The target was a fibronectin type-III domain-containing protein from Acidobacteriota. The site lay across several of its strands and the adjoining loops, a surface mixing arginines with small nonpolar side chains. The binder was a nanobody, numbered here sequentially along the chain, as is the target. All structures and outcomes were computed, and none was measured.

Target sequence: MDELTPKQCEAIAQNHAIELRFTKPAGLTLEVWRREGDTTGWELIAATTRQRYVDRPTKPGQYYEYRTRAKKGEAVSDFSPSTVVYGK

Starting nanobody: QVQLQESGGGLVQAGGSLRLSCAASGSISSIWEFGWYRQAPGKEREQVAGIFSDGDTEYADSVKGRFTISRDNDTVYLQMNSLKPEDTAVYYCAAIDVLKPNRGDTFDYWGQGTQVTVSS

Folding the sequences together gives this model.
């Protein structure tokens, strides 16, 4: 499972959206987790096999932080390093 | 509103080719992603291909090298080569609008589907 721990995702602010890009093997399922401030709890917002995910809507100026972990069957990896991005 | 209409499905022999089209109408300037999805009887719907607003594409492993998604203005295509019986399914065009709230699935608009049947 350590080999499946995802790399830090790239987060790009778009108009009222955050585009997430993943470096991962094709077909690997990632859980995408978000928090909206450094004091809020983490929320699972998606599970995807795609190499991109668009989080929408997002608020201009709002703090967002994302992290991912791989899922294979019932097993999950450790979380990736998180990525901070402010909405646009 | 965005409306999607698929065409190009039909019956084809294994090894053959088909080209599906998806005509999009309405306010499409905020569409982030178009995709092709398929559902065979008794199976879950799966993504076949996606095309993003910057022109990048994604493919399911089962179709890589055989299928090509492309976009020309308001029309999205799926070129399907070297078709196999396991490609038999209803194919759907789908779109994501980055200006709409998420509603518990990843796709805001769906076409009605077009049947592709590949005989051996």
């Amino acid at each position: 499972m350590d080999e499946l721990t995802p790399k830090q995702c790239e987060a790009i602010a778009q108009n009222h959206a955050i585009e997430l890009r993943f470096t991962k093997p094709a077909g690997l399922t990632l859980e995408v987790w978000r928090r909206e401030g450094d004091t809020t709890g983490w929320e699972l917002i998606a599970a995807t096999t795609r190499q991109r995910y668009v989080d929408r809507p997002t608020k201009p100026g709002q703090y967002y932080e994302y992290r991912t972990r791989a899922k294979k069957g019932e097993a999950v990896s450790d979380f990736s390093p998180s990525t901070v991005v402010y909405g646009k | 509103q965005v409306q999607l209409q698929e065409s190009g499905g039909g019956l084809v022999q294994a090894g053959g080719s088909l080209r599906l089209s998806c005509a999009a109408s309405g306010s499409i300037s905020s569409i982030w992603e178009f995709g092709w999805y398929r559902q065979a009887p008794g199976k879950e719907r799966e993504q076949v291909a996606g095309i993003f607003s910057d022109g990048d594409t994604e493919y399911a492993d089962s179709v890589k090298g055989r299928f090509t998604i492309s976009r020309d203005n308001d029309t999205v295509y799926l070129q399907m080569n070297s078709l196999k019986p396991e490609d038999t399914a209803v194919y759907y065009c789908a779109a994501i609008d980055v200006l709409k709230p998420n509603r518990g699935d990843t796709f805001d608009y769906w076409g009605q589907g077009t049947q592709v049947t590949v005989s051996s």

In the starting model, the binder's CDR1 and CDR2 lay mainly against target Arg50 and Arg52, while CDR3 gathered around target Arg56. Each variant was made from the working design, the best so far, and compared with it.

Asp97Ile, in CDR3, was predicted to bind far worse than the working design. The binder's aspartate had made a hydrogen bond through its backbone to target Arg56, and the variant could not be placed reliably on the target. Isoleucine has the same backbone groups, so the aspartate side chain may have mattered for loop shape or charge.

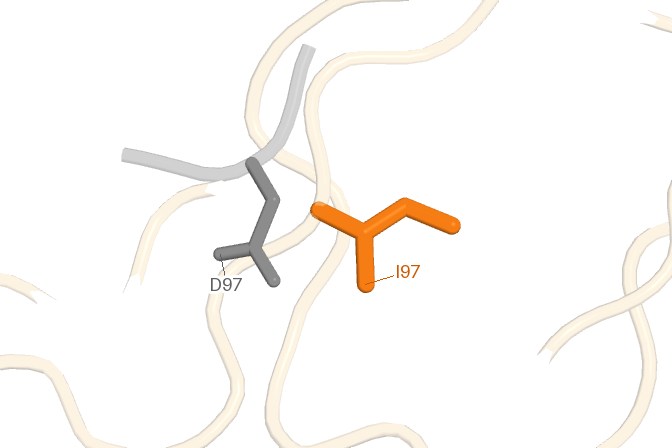
Asp97Ile is overlaid on the earlier pose with no target residue near enough to draw; close-ups show old side chains in gray, new ones in orange and target residues in blue. Dashes in these pictures mark polar contacts in a single prediction; the text follows the consensus of the predictions, so the two can differ.

Variant Lys100Glu had a far lower predicted affinity. This CDR3 lysine had also bonded to target Arg56 through its backbone, and no dependable binding mode emerged with glutamate. An acid might seem suited to an arginine-rich site, but the charge reversal may have disturbed the loop itself.

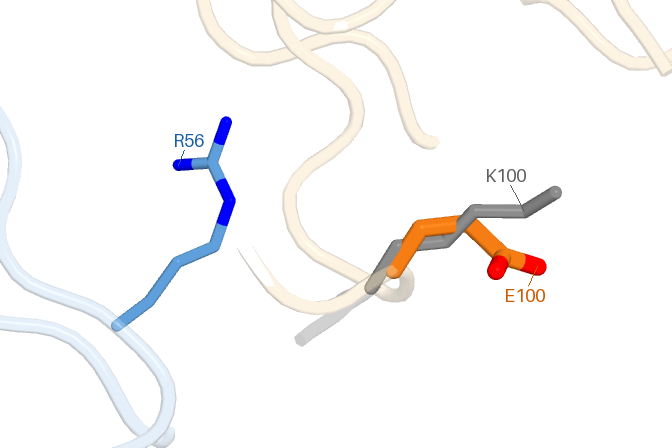
Lys100Glu is shown with target Arg56.

The Pro101Phe change sharply decreased the binder's computed affinity. The CDR3 proline had only grazed target Arg56 and Pro57, yet without it the pose became uncertain. Proline restricts the backbone, and its value may have lain in holding the loop's turn.

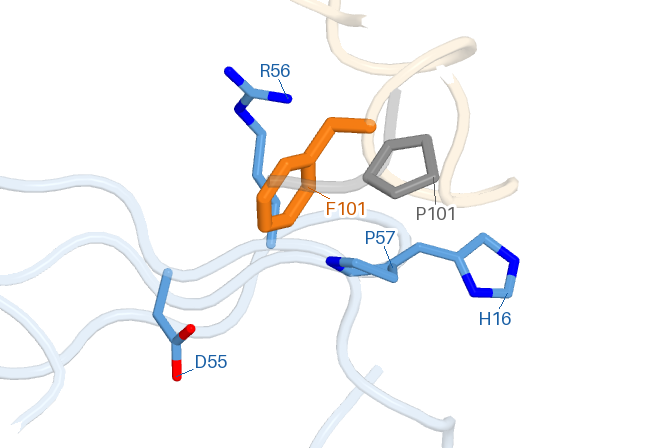
Pro101Phe is overlaid on the earlier pose beside target His16, Asp55, Arg56 and Pro57.

Ile96Trp probably left the binder holding the target far less tightly, according to the prediction. The isoleucine, at the base of CDR3, had made only marginal contact with target Arg50 and Arg56. No convincing complex was found with tryptophan, whose large ring may not have fitted there.

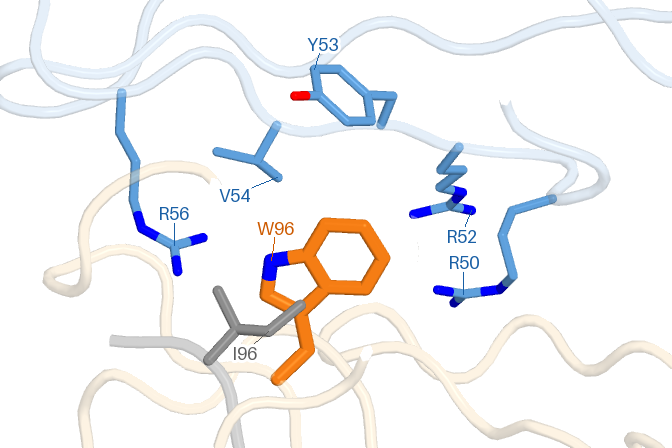
Ile96Trp is shown with target Arg50, Arg52, Tyr53, Val54 and Arg56.

Asp97Arg + Val98Ser was predicted to be far worse than the working design. Binder Asp97 had supplied a backbone bond to target Arg56, and binder Val98 had brushed target His16, Ala17, Val54 and Arg56. The variant had no settled pose, and either the charge reversal or the loss of a nonpolar side chain could have been responsible.

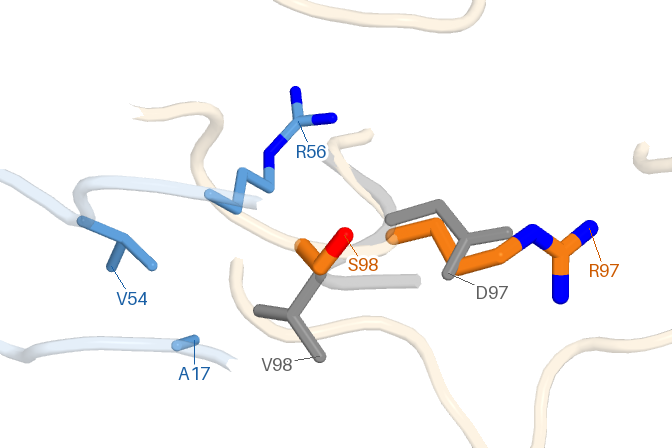
Asp97Arg + Val98Ser is overlaid on the earlier pose beside target Ala17, Val54 and Arg56.

Variant Asp56Asn, in CDR2, had a similar predicted affinity and was not kept. The aspartate had packed against target Arg52 and formed a salt bridge with it, whereas asparagine scarcely reached it. In the binder's CDR3, backbone bonds to target Arg56 shifted from Lys100 and Asn102 to Gly104 and Thr106. The salt bridge appeared dispensable, although this rearrangement could have masked a cost.

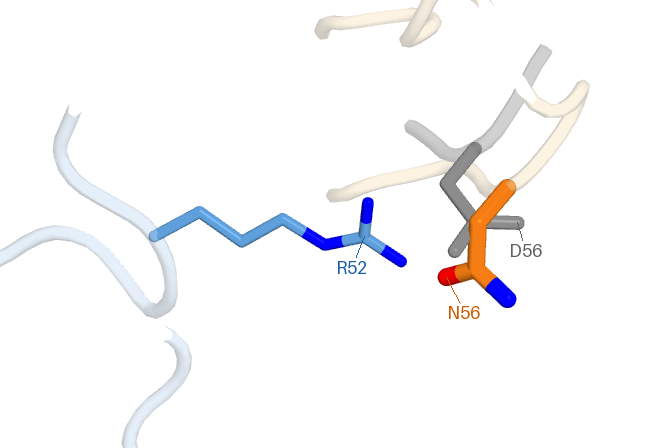
Asp56Asn is shown with target Arg52.

The Asp108Trp change decreased computed affinity. This CDR3 aspartate had formed a salt bridge with target Arg56, and the tryptophan variant gave no trustworthy pose. Losing a short, well-placed acid was a plausible cause, as was the added bulk.

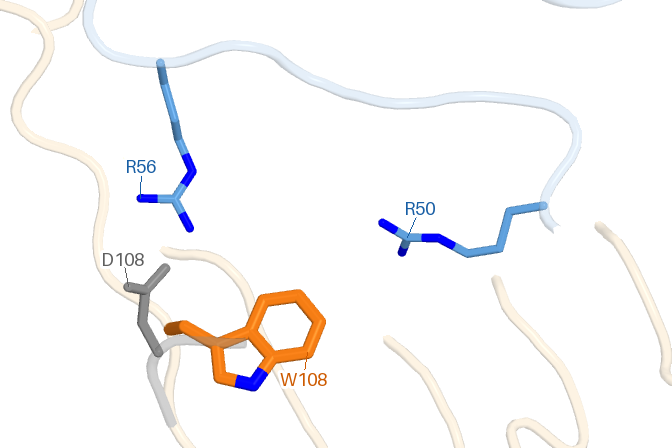
Asp108Trp is overlaid on the earlier pose beside target Arg50 and Arg56.

Phe52Glu, in CDR2, was expected to leave the nanobody binding far less tightly. The phenylalanine had rested against target Arg52, and with glutamate the binder's position was unresolved. An arginine offers a flat guanidinium group and a hydrocarbon stem as well as a charge, and a ring apparently suited it better here than an acid.

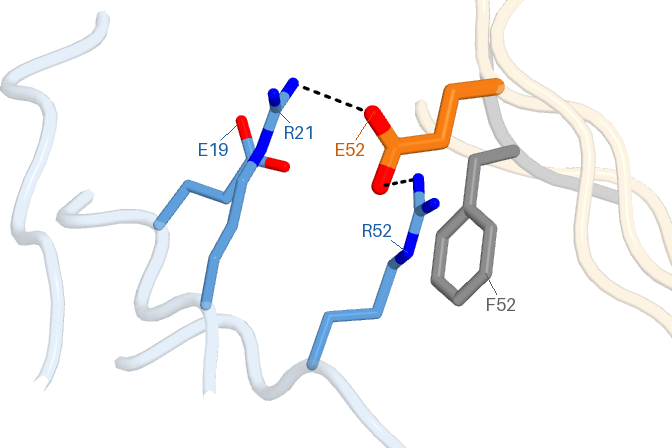
Phe52Glu is shown with target Glu19, Arg21 and Arg52.

Asn102Arg, in CDR3, was predicted to be equivalent to the working design and was set aside. Arginine preserved the packing and the backbone-to-backbone hydrogen bond with target Arg56, losing only a further bond to that residue's backbone. A contact made largely through the main chain could apparently tolerate a very different side chain.

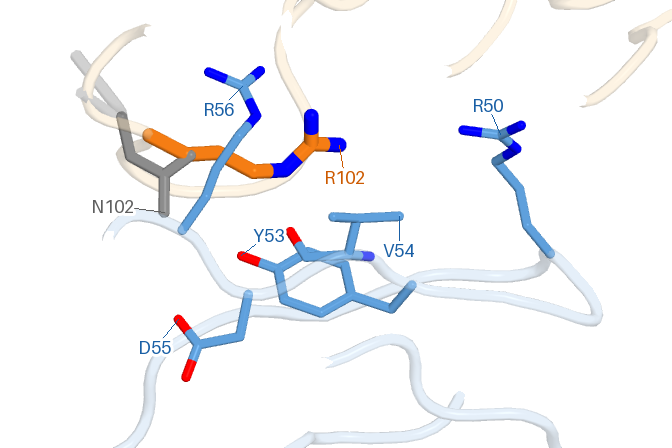
Asn102Arg is shown with target Arg50, Tyr53, Val54, Asp55 and Arg56.

Variant Pro101Leu had a far lower predicted affinity. Like phenylalanine, leucine replaced a light touch on target Arg56 and Pro57 and yielded no reliable complex. The same result from an aliphatic and an aromatic side chain supported a structural role for the proline.

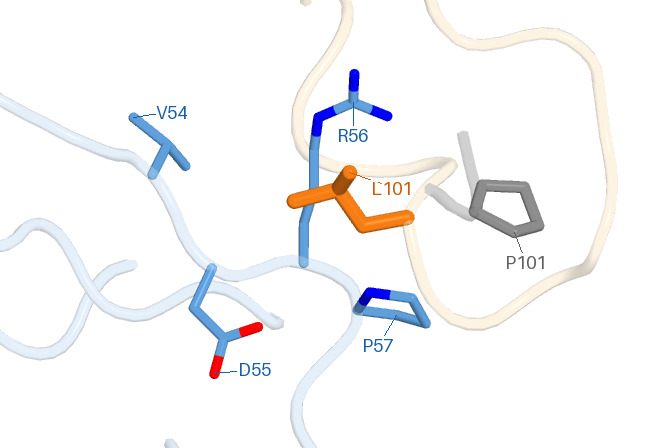
Pro101Leu is overlaid on the earlier pose beside target Val54, Asp55, Arg56 and Pro57.

The Asp56Ile change increased computed affinity and entered the working design. Isoleucine gave up the salt bridge to target Arg52 but still packed against it, which asparagine had hardly done. Nonpolar cover may have been worth more than an exposed ion pair. CDR3 also shifted: binder Gly104 gained backbone bonds to target Arg56, binder Asp105 met target Tyr53, and binder Asn102 lost its close hold on target Arg56.

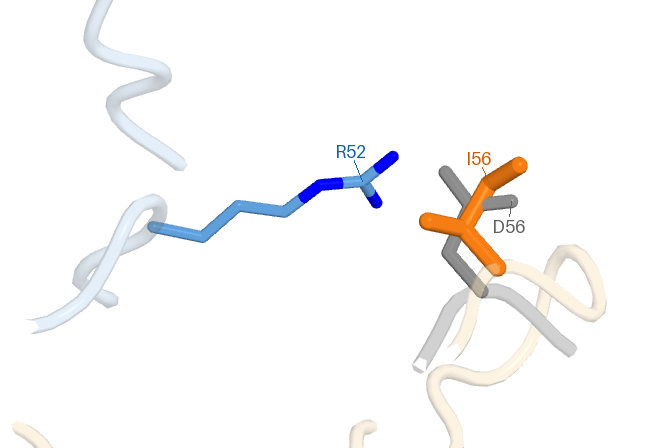
Asp56Ile is shown with target Arg52.

Asp97Lys was expected to leave the binder attached far less tightly. The backbone bond to target Arg56 again gave way to an undefined pose. Both nonpolar and basic replacements had now fared badly at this position, suggesting a need for the aspartate itself beyond any repulsion from the arginine.

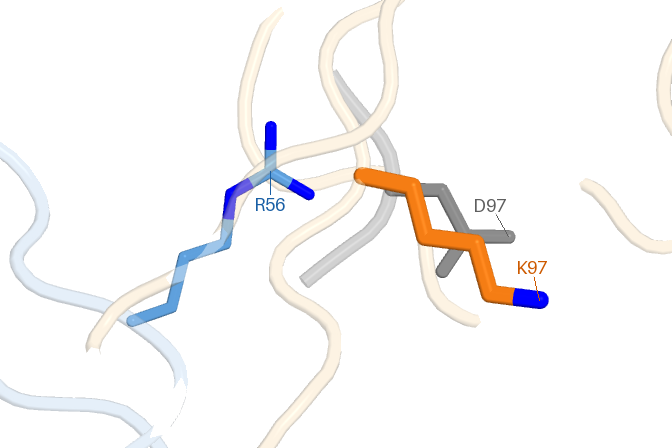
Asp97Lys is overlaid on the earlier pose beside target Arg56.

Leu99Val, in CDR3, was predicted to be far worse than the working design. Leucine had packed against target Asn15, and the valine variant could not be positioned with confidence. That modest contact hardly explained so large an effect, though valine's branching near the backbone may have strained the loop.

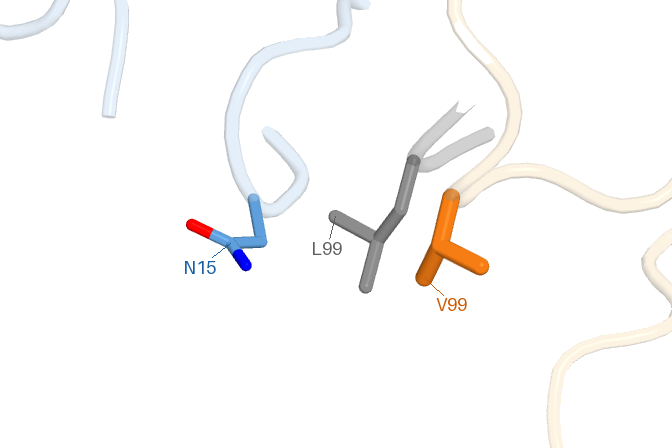
Leu99Val is shown with target Asn15.

Variant Val98Ile + Asn102Ser had a higher predicted affinity, and both CDR3 replacements were carried forward. Where valine had only skimmed the surface, isoleucine packed against target Gln14, Ala17 and Val54. Serine restored the packing and hydrogen bonds with target Arg56 that asparagine had by then lost. Binder Gly104 moved its backbone bonding from target Arg56 to Tyr53, binder Asp105 engaged target Thr48, and binder Glu58 lost a salt bridge to target Arg50. Both new side chains seemed to fit, but neither was tried alone, so the gain could not be assigned.

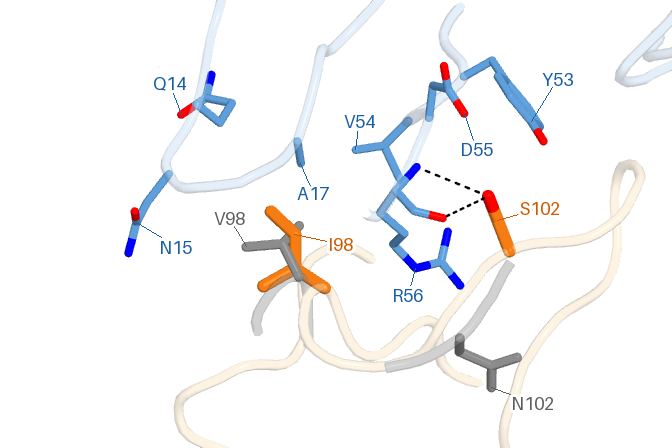
Val98Ile + Asn102Ser is shown with target Gln14, Asn15, Ala17, Tyr53, Val54, Asp55 and Arg56.

The Ile56Asp change, a return to the original residue, sharply decreased computed affinity. The salt bridge to target Arg52 came back, as did that between binder Glu58 and target Arg50. However, Glu58 stopped packing on that arginine, and binder Trp32 lost its hydrogen bond to target Glu19 and its contact with target Tyr53. Isoleucine had now been preferred in two backgrounds, perhaps because it let neighboring residues sit more closely.

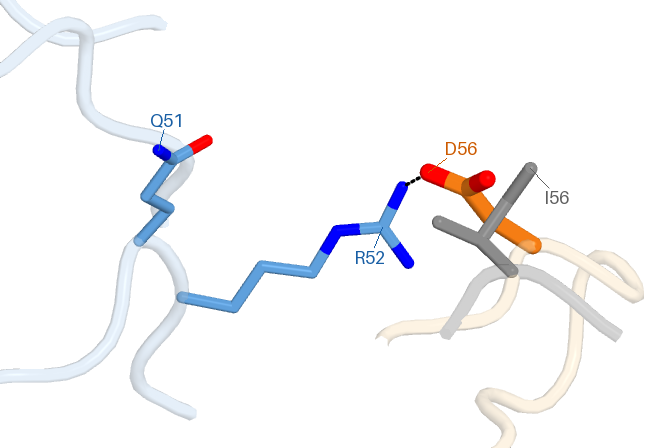
Ile56Asp is shown with target Gln51 and Arg52.

Phe52Tyr was expected to leave the nanobody binding more tightly, and it joined the working design. The ring no longer packed on target Gln51 but stayed against target Arg52, and the tyrosine added a hydrogen bond to that arginine's backbone. Binder Pro101 also settled against target Pro57. Unlike glutamate, tyrosine supplied a polar group while keeping the aromatic face, which probably accounted for the difference.

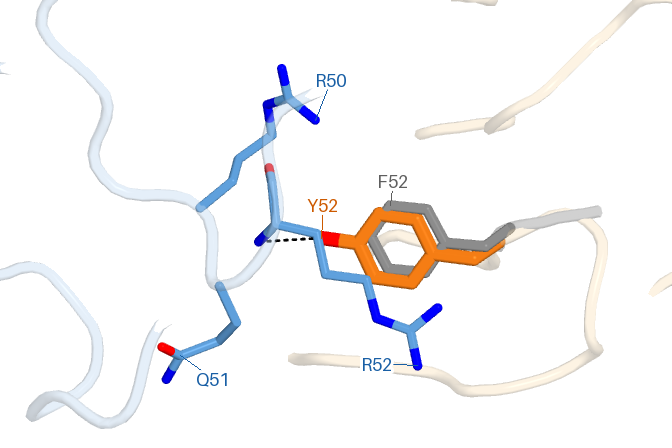
Phe52Tyr is shown with target Arg50, Gln51 and Arg52.

Glu33Tyr, in CDR1, was predicted to be better than the working design and was retained. A salt bridge with target Arg50 was exchanged for packing against the same residue. Binder Gln47 and Phe107 ceased to pack on that arginine, and binder Pro101 lost its packing on target Pro57. The contacts alone did not explain the gain, but a ring can interact favorably with guanidinium at a smaller desolvation cost than a carboxylate.

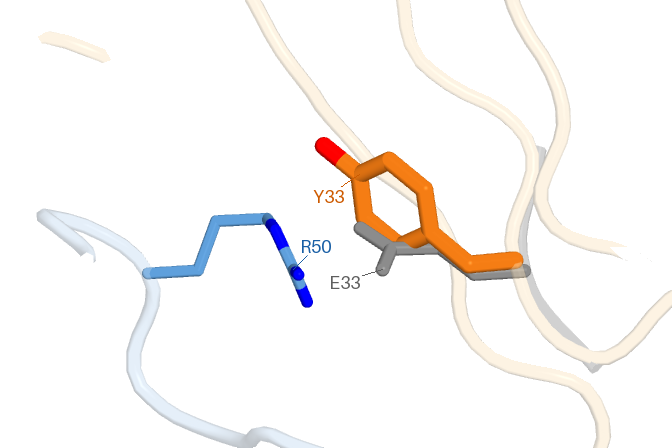
Glu33Tyr is shown with target Arg50.

Variant Asp108Glu had a lower predicted affinity, although it kept the salt bridge with target Arg56. The contacts thus offered no explanation. The longer, more flexible acid may have made the pair with poorer geometry, and together with the tryptophan result this suggested that size mattered here.

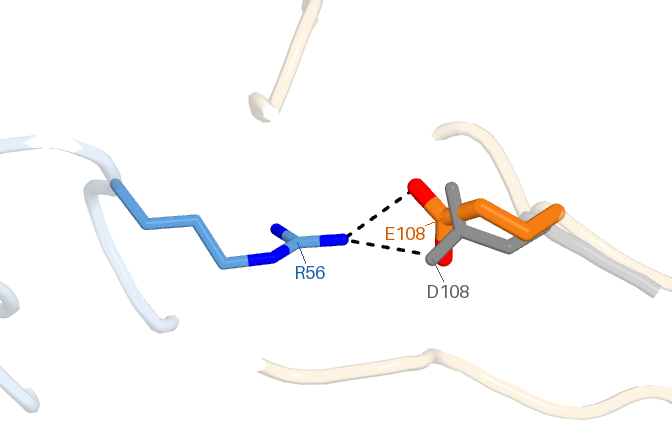
Asp108Glu is shown with target Arg56.

The Ser102Glu change decreased computed affinity. Glutamate still packed against target Arg56 but lost both hydrogen bonds to its backbone. Since arginine had been tolerated here earlier, length alone was an unlikely cause; the negative charge, near target Asp55, may have displaced the loop.

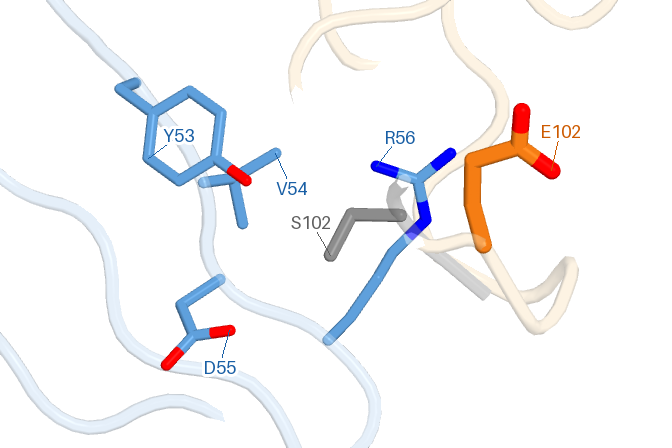
Ser102Glu is shown with target Tyr53, Val54, Asp55 and Arg56.

The best design overall carried Glu33Tyr + Phe52Tyr + Asp56Ile + Val98Ile + Asn102Ser. It was predicted to bind far better than the starting nanobody, with a confidently modelled interface.

Final nanobody: QVQLQESGGGLVQAGGSLRLSCAASGSISSIWYFGWYRQAPGKEREQVAGIYSDGITEYADSVKGRFTISRDNDTVYLQMNSLKPEDTAVYYCAAIDILKPSRGDTFDYWGQGTQVTVSS

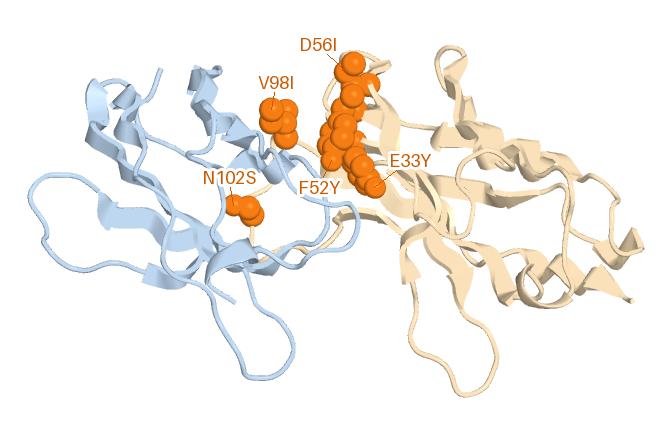
The final complex is shown with the target in pale blue, the binder in pale orange and the side chains that differ from the start as orange spheres.

For this target, the predictions favored a binder that covered target Arg50 and Arg52 with aromatic and aliphatic side chains: tyrosine at binder position 33 for the first, and tyrosine at 52 and isoleucine at 56 for the second. Binder Trp32 lay across target Glu19, Arg52, Tyr53 and Val54. Acids remained at particular places, with binder Asp54 paired to target Arg21 and Arg52, Asp105 to target Arg50, and Glu58 bonded to the backbone of target Gln51, although these positions were never varied.

At target Arg56, the predictions favored a CDR3 that presented its backbone at positions 97, 100 and 102, with a short acid at 108. Binder Ile96, Asp97, Leu99, Lys100 and Pro101 were best left alone, since every replacement tried there was predicted to be far worse. Isoleucine at 98, against target Ala17 and Val54, was favored jointly with serine at 102. The choices to avoid were added bulk at binder position 96, a larger residue at 108, and acids at 33, 52, 56, 100 or 102, however inviting the nearby arginines appeared.